# Minibinder variants against a MarR-type domain

The target was an HTH marR-type domain-containing protein. Its site ran along a helical surface of mixed hydrophobic, polar and charged side chains and into an adjoining loop. The binder was a 72-residue minibinder with three helices.

Target sequence: MPNPSAAGSAADVPPVDLETSAGESDHEALRLWLRLLTCTTLIEGDIRSRLRQEFAVTLPRFDLMSQLDRHPEGLKMGELSRRMMVTGGNVTGITDQLQQEGLVTREALPTDRRAFLIRLTPAGREAFSRMARAHESWVEQLFAGLAETDRRTLFRVLGRLKTSLTTT

Starting binder sequence: MSEFQRFVAEAFRLYADWKDAANEGLGEDDMRDDRRAKNALKSHLRRGALESSNPDIRGFAAEYHEQLFGPV

Computed backbone of the complex, before any changes:
Amino acid sequence: MPNPSAAGSAADVPPVDLETSAGESDHEALRLWLRLLTCTTLIEGDIRSRLRQEFAVTLPRFDLMSQLDRHPEGLKMGELSRRMMVTGGNVTGITDQLQQEGLVTREALPTDRRAFLIRLTPAGREAFSRMARAHESWVEQLFAGLAETDRRTLFRVLGRLKTSLTTT
Amino acid sequence: MSEFQRFVAEAFRLYADWKDAANEGLGEDDMRDDRRAKNALKSHLRRGALESSNPDIRGFAAEYHEQLFGPV
């Protein structure tokens, strides 16, 4: 029976077993994890700053709109929350704000009037498209310091790691 | 749990707090919360790097601090 928490933060990583021999310690796995965490922190920080400066939006608001763009059929609030790539945002509050701005709709499901299906409006999709284009350019710049072969290797190895983590 | 494991766990907890604070909003209170949470992590790492008698803690803390905030 699967379904670990949908918390997408690196802070939810289980404790690492760090037992070491007397007199020696390499902590290679922990240092690898630290490298990944640090890179994520630096990338997200840069993106967060640019979203604030250029669009006056938070990273969770951008992330939420991105999830809705990928699911034009709509998402229930619980699904939306589970799919979010970042934590720390008030998903309900962000959704309320976007609805007030005419960027999303929220429709009660016929079979459960307490459940809502959330979708981007055409205005919401257009607003997200502007941000998404800028975001893609920023991401390209952030990875430009790596040679293309290194980027391909990184992508492949991270894919293997992801598969290993999801087949528990 | 070992002293090193407790130090690492606390660092990751403080990191999670900072991530949450950084994503709260764009208001003045949100920016203050962000700064406070960031400094809590930074202070924890500085104490580990500069004051711990445990060499594993000193090494971990110094490396983490350097990657995020520069040299201790």
């Amino acid at each position: 029976m699967p379904n670990p928490s949908a918390a997408g933060s690196a802070a939810d990583v289980p404790p690492v077993d760090l037992e070491t021999s007397a007199g020696e310690s390499d902590h290679e796995a922990l240092r690898l994890w630290l490298r990944l965490l640090t890179c994520t922190t630096l990338i997200e920080g840069d993106i967060r700053s640019r979203l604030r400066q250029e669009f006056a939006v938070t990273l969770p608001r951008f992330d939420l709109m991105s999830q809705l763009d990928r699911h034009p059929e709509g998402l229930k609030m619980g699904e939306l929350s589970r799919r979010m790539m970042v934590t720390g945002g008030n998903v309900t509050g962000i959704t309320d704000q976007l609805q007030q701005e005419g960027l999303v709709t929220r429709e009660a499901l016929p079979t459960d009037r307490r459940a809502f299906l959330i979708r981007l409006t055409p205005a919401g999709r257009e607003a997200f498209s502007r941000m998404a284009r800028a975001h893609e350019s920023w991401v390209e710049q952030l990875f430009a310091g790596l040679a293309e072969t290194d980027r391909r290797t990184l992508f492949r190895v991270l894919g293997r790691l992801k598969t290993s983590l999801t087949t528990t | 749990m070992s002293e090193f494991q407790r130090f690492v766990a606390e660092a990751f907890r403080l990191y999670a707090d900072w991530k949450d604070a950084a994503n709260e909003g764009l208001g003045e209170d949100d920016m203050r919360d962000d700064r406070r949470a960031k400094n809590a992590l930074k202070s924890h790492l500085r104490r580990g790097a500069l004051e711990s008698s445990n060499p594993d803690i000193r090494g971990f803390a110094a490396e983490y601090h350097e990657q995020l905030f520069g040299p201790v």

All structures and binding changes described here were computed, not observed in experiments. Each trial altered the parent sequence, meaning the best binder up to that point, and substitutions were carried forward only where stated.

## Helix 3 and the loop after helix 1

In trial 1, the Leu68 to Lys variant was predicted to engage the target far less strongly than the parent sequence. Leu68, on binder helix 3, had rested against target Thr38 and Thr41. The variant could not be placed reliably, perhaps because burying a charge there was costly.

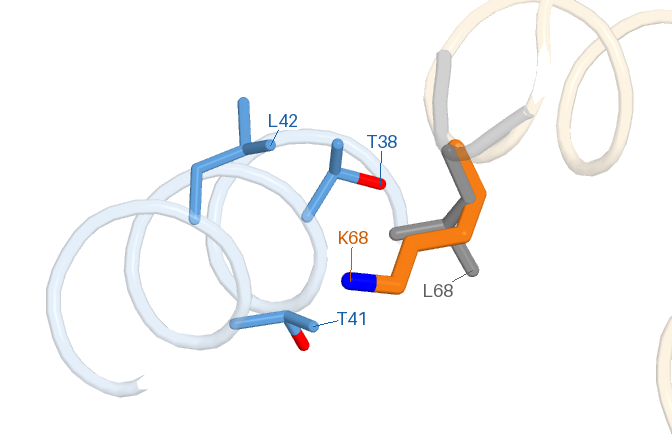
Leu68 to Lys, with the old side chain in gray, the new one in orange, and target Thr38, Thr41 and Leu42 in blue. Here and below, any dashes link polar atoms that lie close in one sampled model; the discussion ignores those that don't recur across predictions.

When trial 2 introduced Gly25 to Gln, the prediction was looser binding. The loop glycine had grazed target Thr58, and glutamine added only a glancing contact with target Arg52. The binder shifted, gaining a hydrogen bond from its Gln67 to target Arg35 but losing contact between its Asn23 and target Gly88. The loop may have needed glycine's backbone freedom.

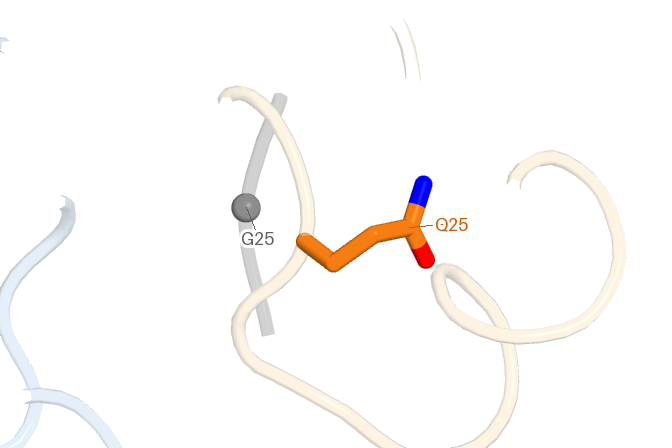
Gly25 to Gln, with the old binder overlaid on the new pose and no target residue near enough to draw.

Modeling of trial 3 suggested that, with Leu26 to Ile, the binder roughly retained its affinity. Leucine had nestled among target Arg52, Ala56, Val57 and Thr58. Isoleucine kept all but Thr58 in a shifted pose, so a similar aliphatic side chain apparently sufficed.

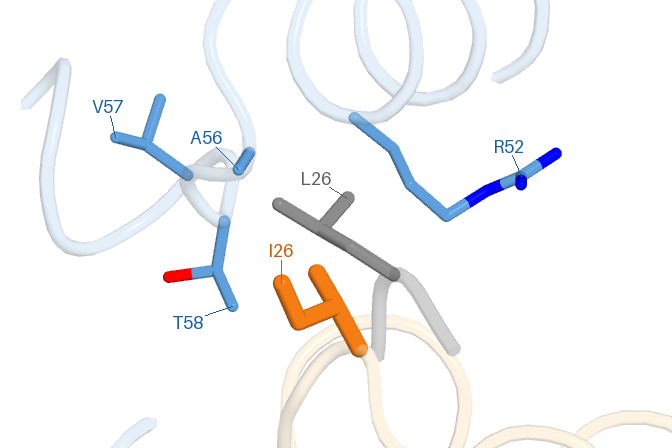
Leu26 to Ile beside target Arg52, Ala56, Val57 and Thr58.

Trial 4 evaluated Gly25 to Arg with Leu26 to Pro, which hurt predicted binding severely. The binder moved, its Arg25 found no lasting partner, and proline reached only target Thr58. Lost hydrophobic contact and a stiffer loop were both plausible causes.

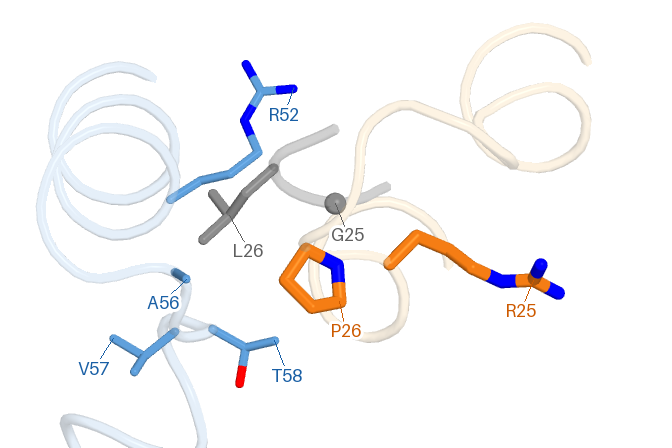
Gly25 to Arg and Leu26 to Pro beside target Arg52, Ala56, Val57 and Thr58.

## The end of helix 1

The trial 5 variant, Asp20 to Glu with Glu24 to Ala, was predicted to engage the target more strongly than the parent sequence. Binder Asp20 had hydrogen-bonded to target Thr87 and the backbone of target Gly88, which binder Glu24 had only brushed. Neither replacement held a persistent contact, so the contacts did not explain the gain, although both glutamate and alanine suit helices. Both substitutions were carried forward.

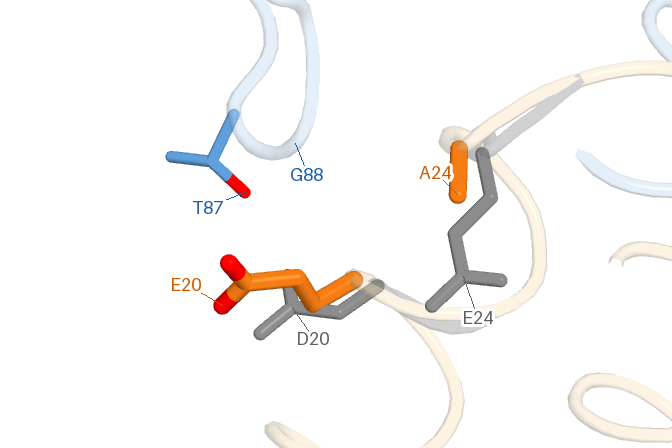
Asp20 to Glu and Glu24 to Ala near target Thr87 and Gly88.

## Helix 3 and the two ends of the site

With Asp56 to Thr and Gln67 to Tyr in trial 6, computed binding was looser. Threonine preserved the contact with target His27. Glutamine had hydrogen-bonded to target Arg35 and Thr38, whereas tyrosine lay against both but bonded only to the arginine. The pose also shifted, and neither substitution could be blamed alone.

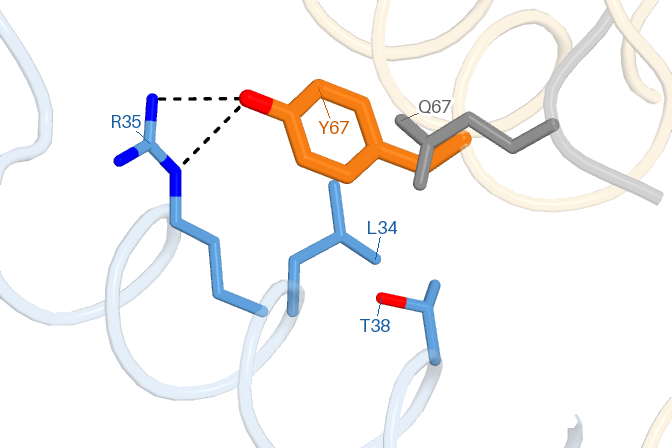
Gln67 to Tyr beside target Leu34, Arg35 and Thr38.

Modeling suggested that the binder kept about the same affinity after Asp56 to Ser in trial 7. Aspartate had leaned on target His27, which serine scarcely reached. That contact therefore seemed to contribute little.

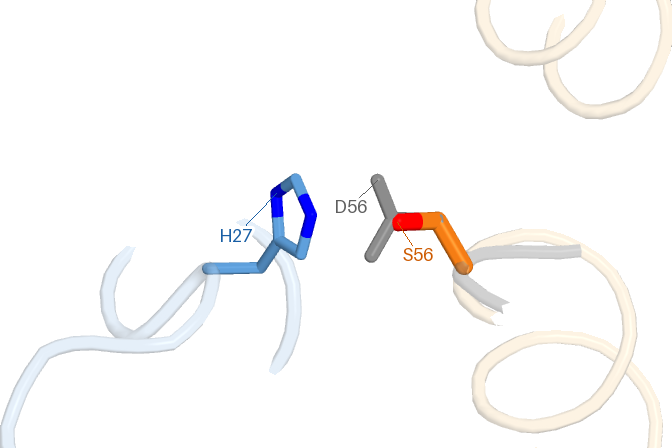
Asp56 to Ser near target His27, with the old binder overlaid on the new pose.

Trial 8 tested Leu26 to Phe with Leu68 to Phe, which greatly weakened predicted binding. Binder Phe26 kept leucine's partners. Binder Phe68 still met target Thr38 and Thr41 but lost the parent's contact with target Leu42, and binder Tyr64 parted from target Thr38. One or both rings probably fitted poorly in spaces suited to leucine.

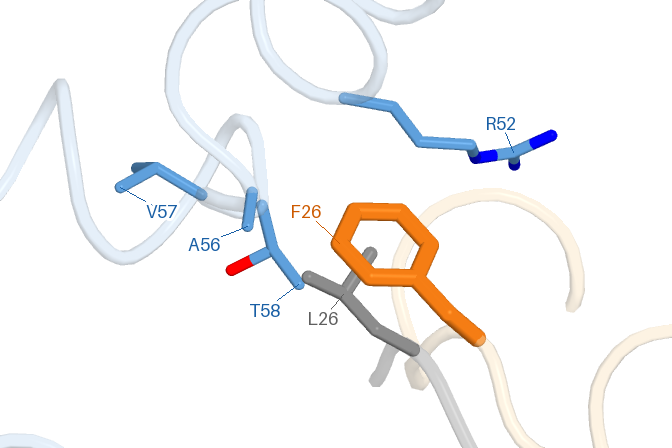
Leu26 to Phe beside target Arg52, Ala56, Val57 and Thr58.

In trial 9, the variant with Tyr64 to Phe and Gln67 to Tyr was expected to engage the target about as strongly as the parent sequence. Phenylalanine still covered target Leu34 and Thr38, suggesting that the hydroxyl was dispensable. Binder Tyr67 again exchanged the hydrogen bond to target Thr38 for packing against target Arg35, a trade tolerated in this pairing.

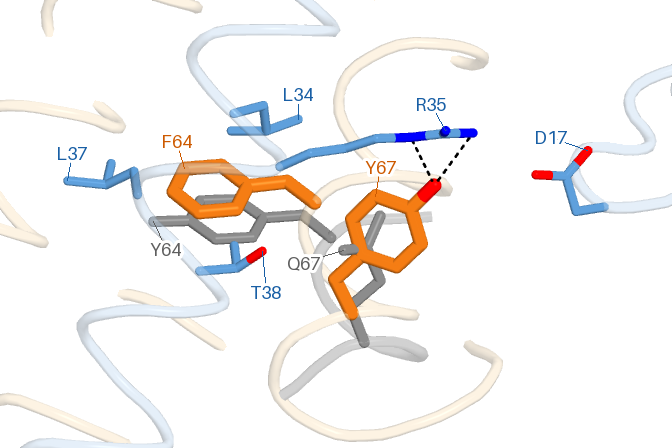
Tyr64 to Phe and Gln67 to Tyr with target Asp17, Leu34, Arg35, Leu37 and Thr38.

When trial 10 combined Phe4 to Leu with Gln67 to Tyr, the model gave looser binding. Binder Phe4 had spanned target His27 and Leu30, but leucine reached only the histidine. Binder Phe12 also left target Leu30, and the salt bridge from binder Lys19 to target Glu44 disappeared. Tyr67 made the same contacts as in trial 9, so the missing ring was a plausible cause, though it was not tested alone.

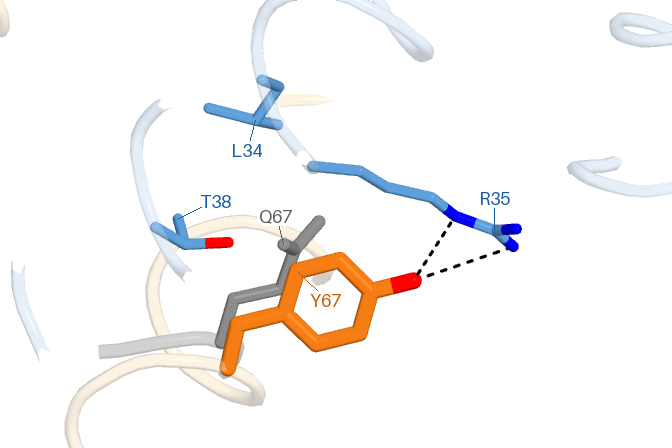
Gln67 to Tyr with target Leu34, Arg35 and Thr38.

Modeling of trial 11 indicated that, with Val8 to Ser and Met31 to Glu, the binder lost affinity. Serine gave up valine's contact with target Leu30, the pose shifted, and binder Phe12 separated from target Trp33. Glutamate kept methionine's contact with target Arg52 and added a salt bridge, which apparently could not offset the lost hydrophobic packing.

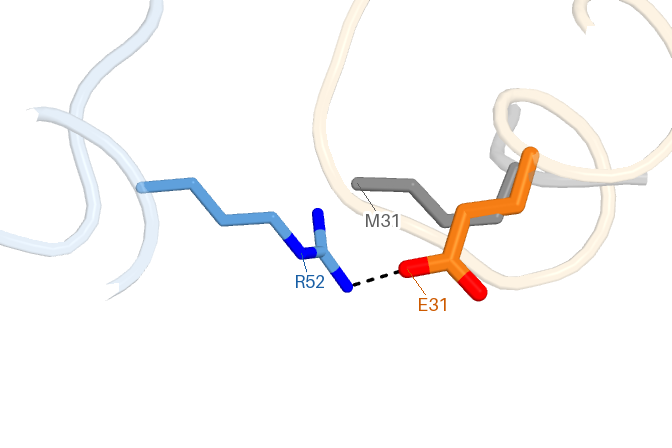
Met31 to Glu beside target Arg52.

## In and around the helix 1 and helix 3 faces

Trial 12 evaluated Phe69 to Trp, which helped predicted binding and was carried forward. Neither ring touched the target consistently, so direct contacts offered no explanation. The larger ring may have supported the binder's own fold.

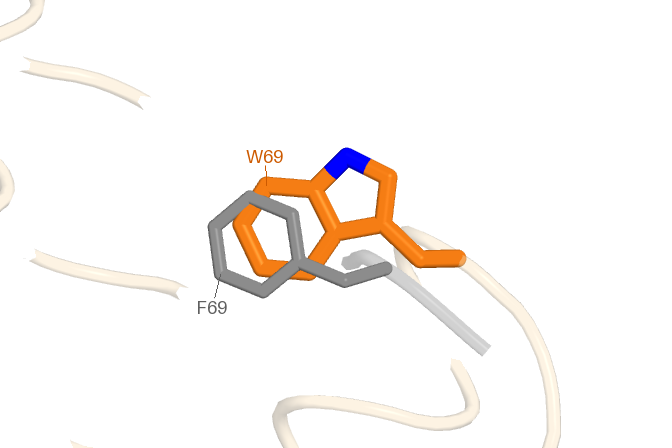
Phe69 to Trp, with no target residue near enough to draw.

The trial 13 variant, Lys19 to Thr with Tyr64 to His, engaged the target far less strongly than the parent sequence in the model. Threonine lost the salt bridge to target Glu44 and merely skimmed target Thr87. Histidine kept target Leu34 but not Thr38, and binder Leu68 came away from target Leu42. Either the lost charge pair or the smaller, more polar ring could have been responsible.

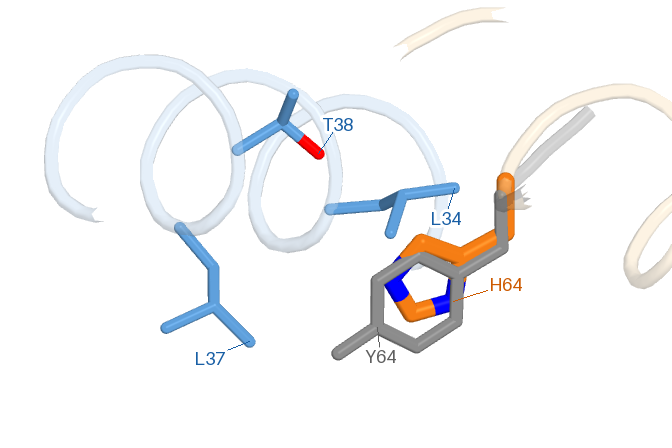
Tyr64 to His beside target Leu34, Leu37 and Thr38.

When trial 14 introduced Gln5 to Asp, predicted binding stayed about level. Neither side chain had a stable target partner. Binder Glu20 and Asn23 picked up contacts with target Gly88, without evident benefit.

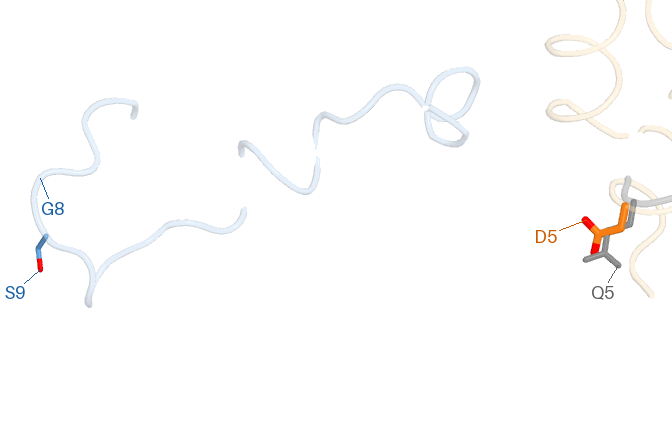
Gln5 to Asp near target Gly8 and Ser9.

Modeling suggested that the binder lost affinity with Tyr64 to Leu and Gln67 to Glu in trial 15. Glutamate kept glutamine's hydrogen bond to target Thr38 and added a salt bridge to target Arg35. Leucine, however, hardly reached target Leu34 and Thr38, where tyrosine had sat, and binder Phe4 and Val8 lost their packing. The new charge pair seemed insufficient to replace these contacts.

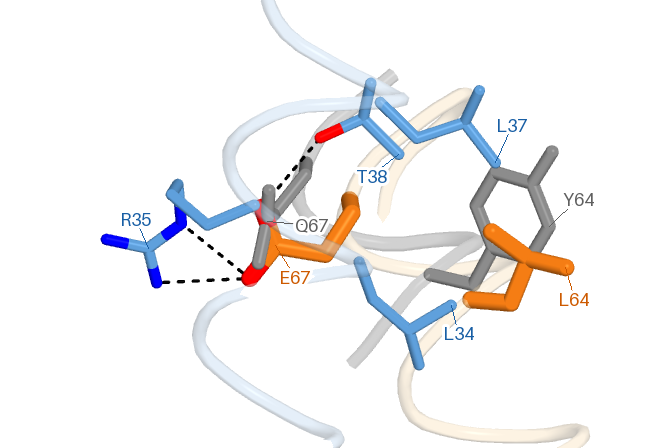
Tyr64 to Leu and Gln67 to Glu beside target Leu34, Arg35, Leu37 and Thr38.

Trial 16 assessed Ala22 to Met with Tyr64 to Leu, which hurt computed binding badly. Methionine touched target Arg48 as alanine had, while leucine again made only faint contact with target Leu34 and Thr38. The binder shifted, and its Phe4 and Val8 left target Leu30. The repeated pattern suggested a need for a ring at binder position 64, though bulk at position 22 may have added to the loss.

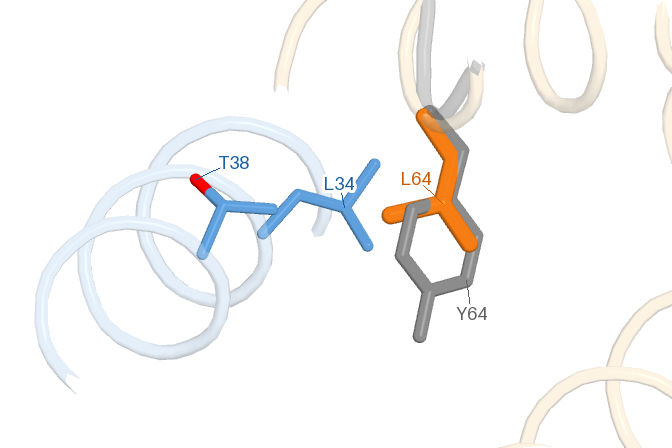
Tyr64 to Leu near target Leu34 and Thr38, with the old binder overlaid on the new pose.

In trial 17, the variant with Gln5 to Asp and Tyr15 to His was predicted to engage the target more strongly than the parent sequence, and both substitutions were carried forward. Aspartate still had no lasting contact and had been neutral alone in trial 14, which pointed to histidine. Like tyrosine, it lay against target Leu37 and Thr41 and hydrogen-bonded to the threonine. The unchanged contacts left the gain unexplained, though the compact ring may have fitted more easily.

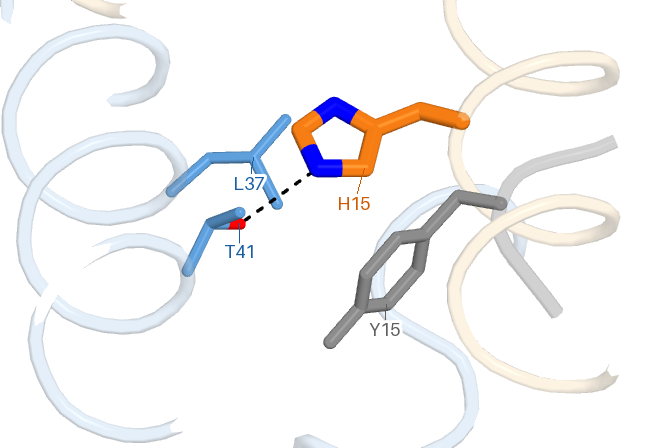
Tyr15 to His beside target Leu37 and Thr41.

With Asp5 to Leu and Ala22 to Tyr in trial 18, the prediction was much looser binding. Binder position 5 remained without a regular partner. Tyrosine kept alanine's contact with target Arg48 and added a hydrogen bond to target Glu44, but binder Asn23 lost its bond to that arginine. Crowding at position 22 would fit both this result and trial 16, although neither isolated it.

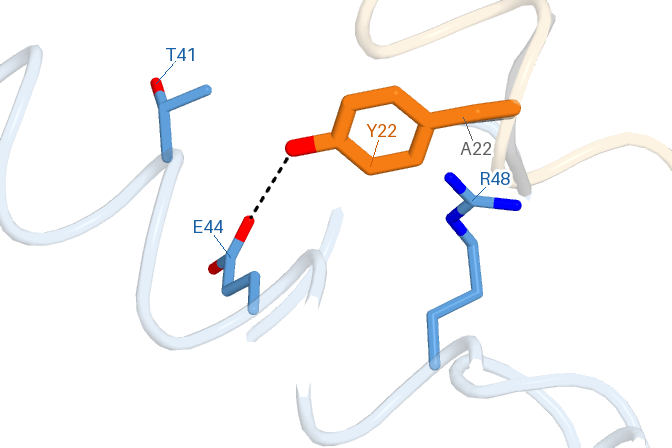
Ala22 to Tyr beside target Thr41, Glu44 and Arg48.

Modeling of trial 19 suggested that, with Asp30 to Glu and Gln67 to Leu, the binder's affinity was roughly unchanged. Neither acid at position 30, on binder helix 2, held on to the target. Leucine lost glutamine's hydrogen bond to target Thr38 but spread across target Leu34, Arg35 and Thr38, and binder Glu63 gained a salt bridge to that arginine. The gains and losses appeared to balance.

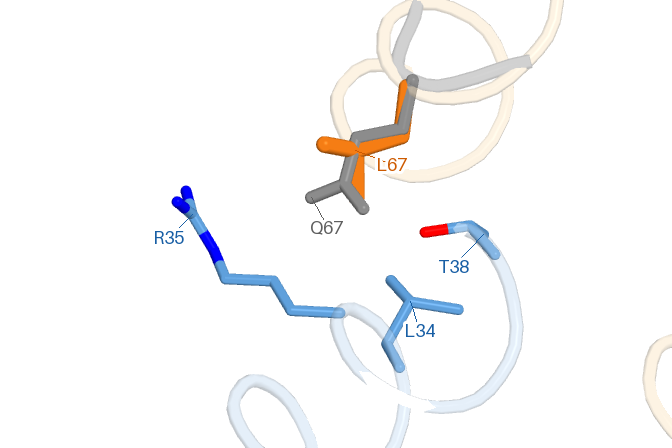
Gln67 to Leu beside target Leu34, Arg35 and Thr38.

## The whole interface

The best design was the trial 17 variant, carrying Gln5 to Asp, Tyr15 to His, Asp20 to Glu, Glu24 to Ala and Phe69 to Trp. Its predicted binding was far better than that of the starting binder, and its interface was modeled with confidence.

Final binder sequence: MSEFDRFVAEAFRLHADWKEAANAGLGEDDMRDDRRAKNALKSHLRRGALESSNPDIRGFAAEYHEQLWGPV

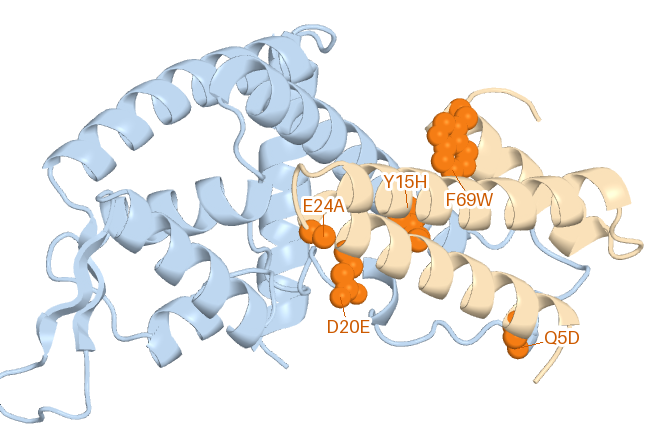
The final complex, with the target in pale blue, the binder in pale orange and side chains that differ from the start as orange spheres.

The predictions favored hydrophobic cover along the target helix. Binder Phe4, Val8, Phe12 and Phe60 gathered around target Leu30, tyrosine or phenylalanine at position 64 covered target Leu34 and Thr38, and binder Leu68 met target Thr38, Thr41 and Leu42. Histidine was preferred to tyrosine at binder position 15, joining binder Trp18 against target Thr41.

Farther along, the favored design paired binder Lys19 with target Glu44 and set its small Ala22 and hydrogen-bonding Asn23 against target Arg48. In the binder loop, the models favored Gly25 followed by leucine or isoleucine. Binder positions 56 and 67 allowed some variety, while Trp69 and the Glu20 and Ala24 pair helped without lasting target contacts.

The predictions disfavored lysine at binder position 68 and glutamine at 25. In paired substitutions, they also went against leucine or histidine at 64, bulk at 22, proline at 26, phenylalanine at both 26 and 68, smaller side chains at 4 or 8, and loss of Lys19. New salt bridges did not rescue variants that gave up packing on target Leu30.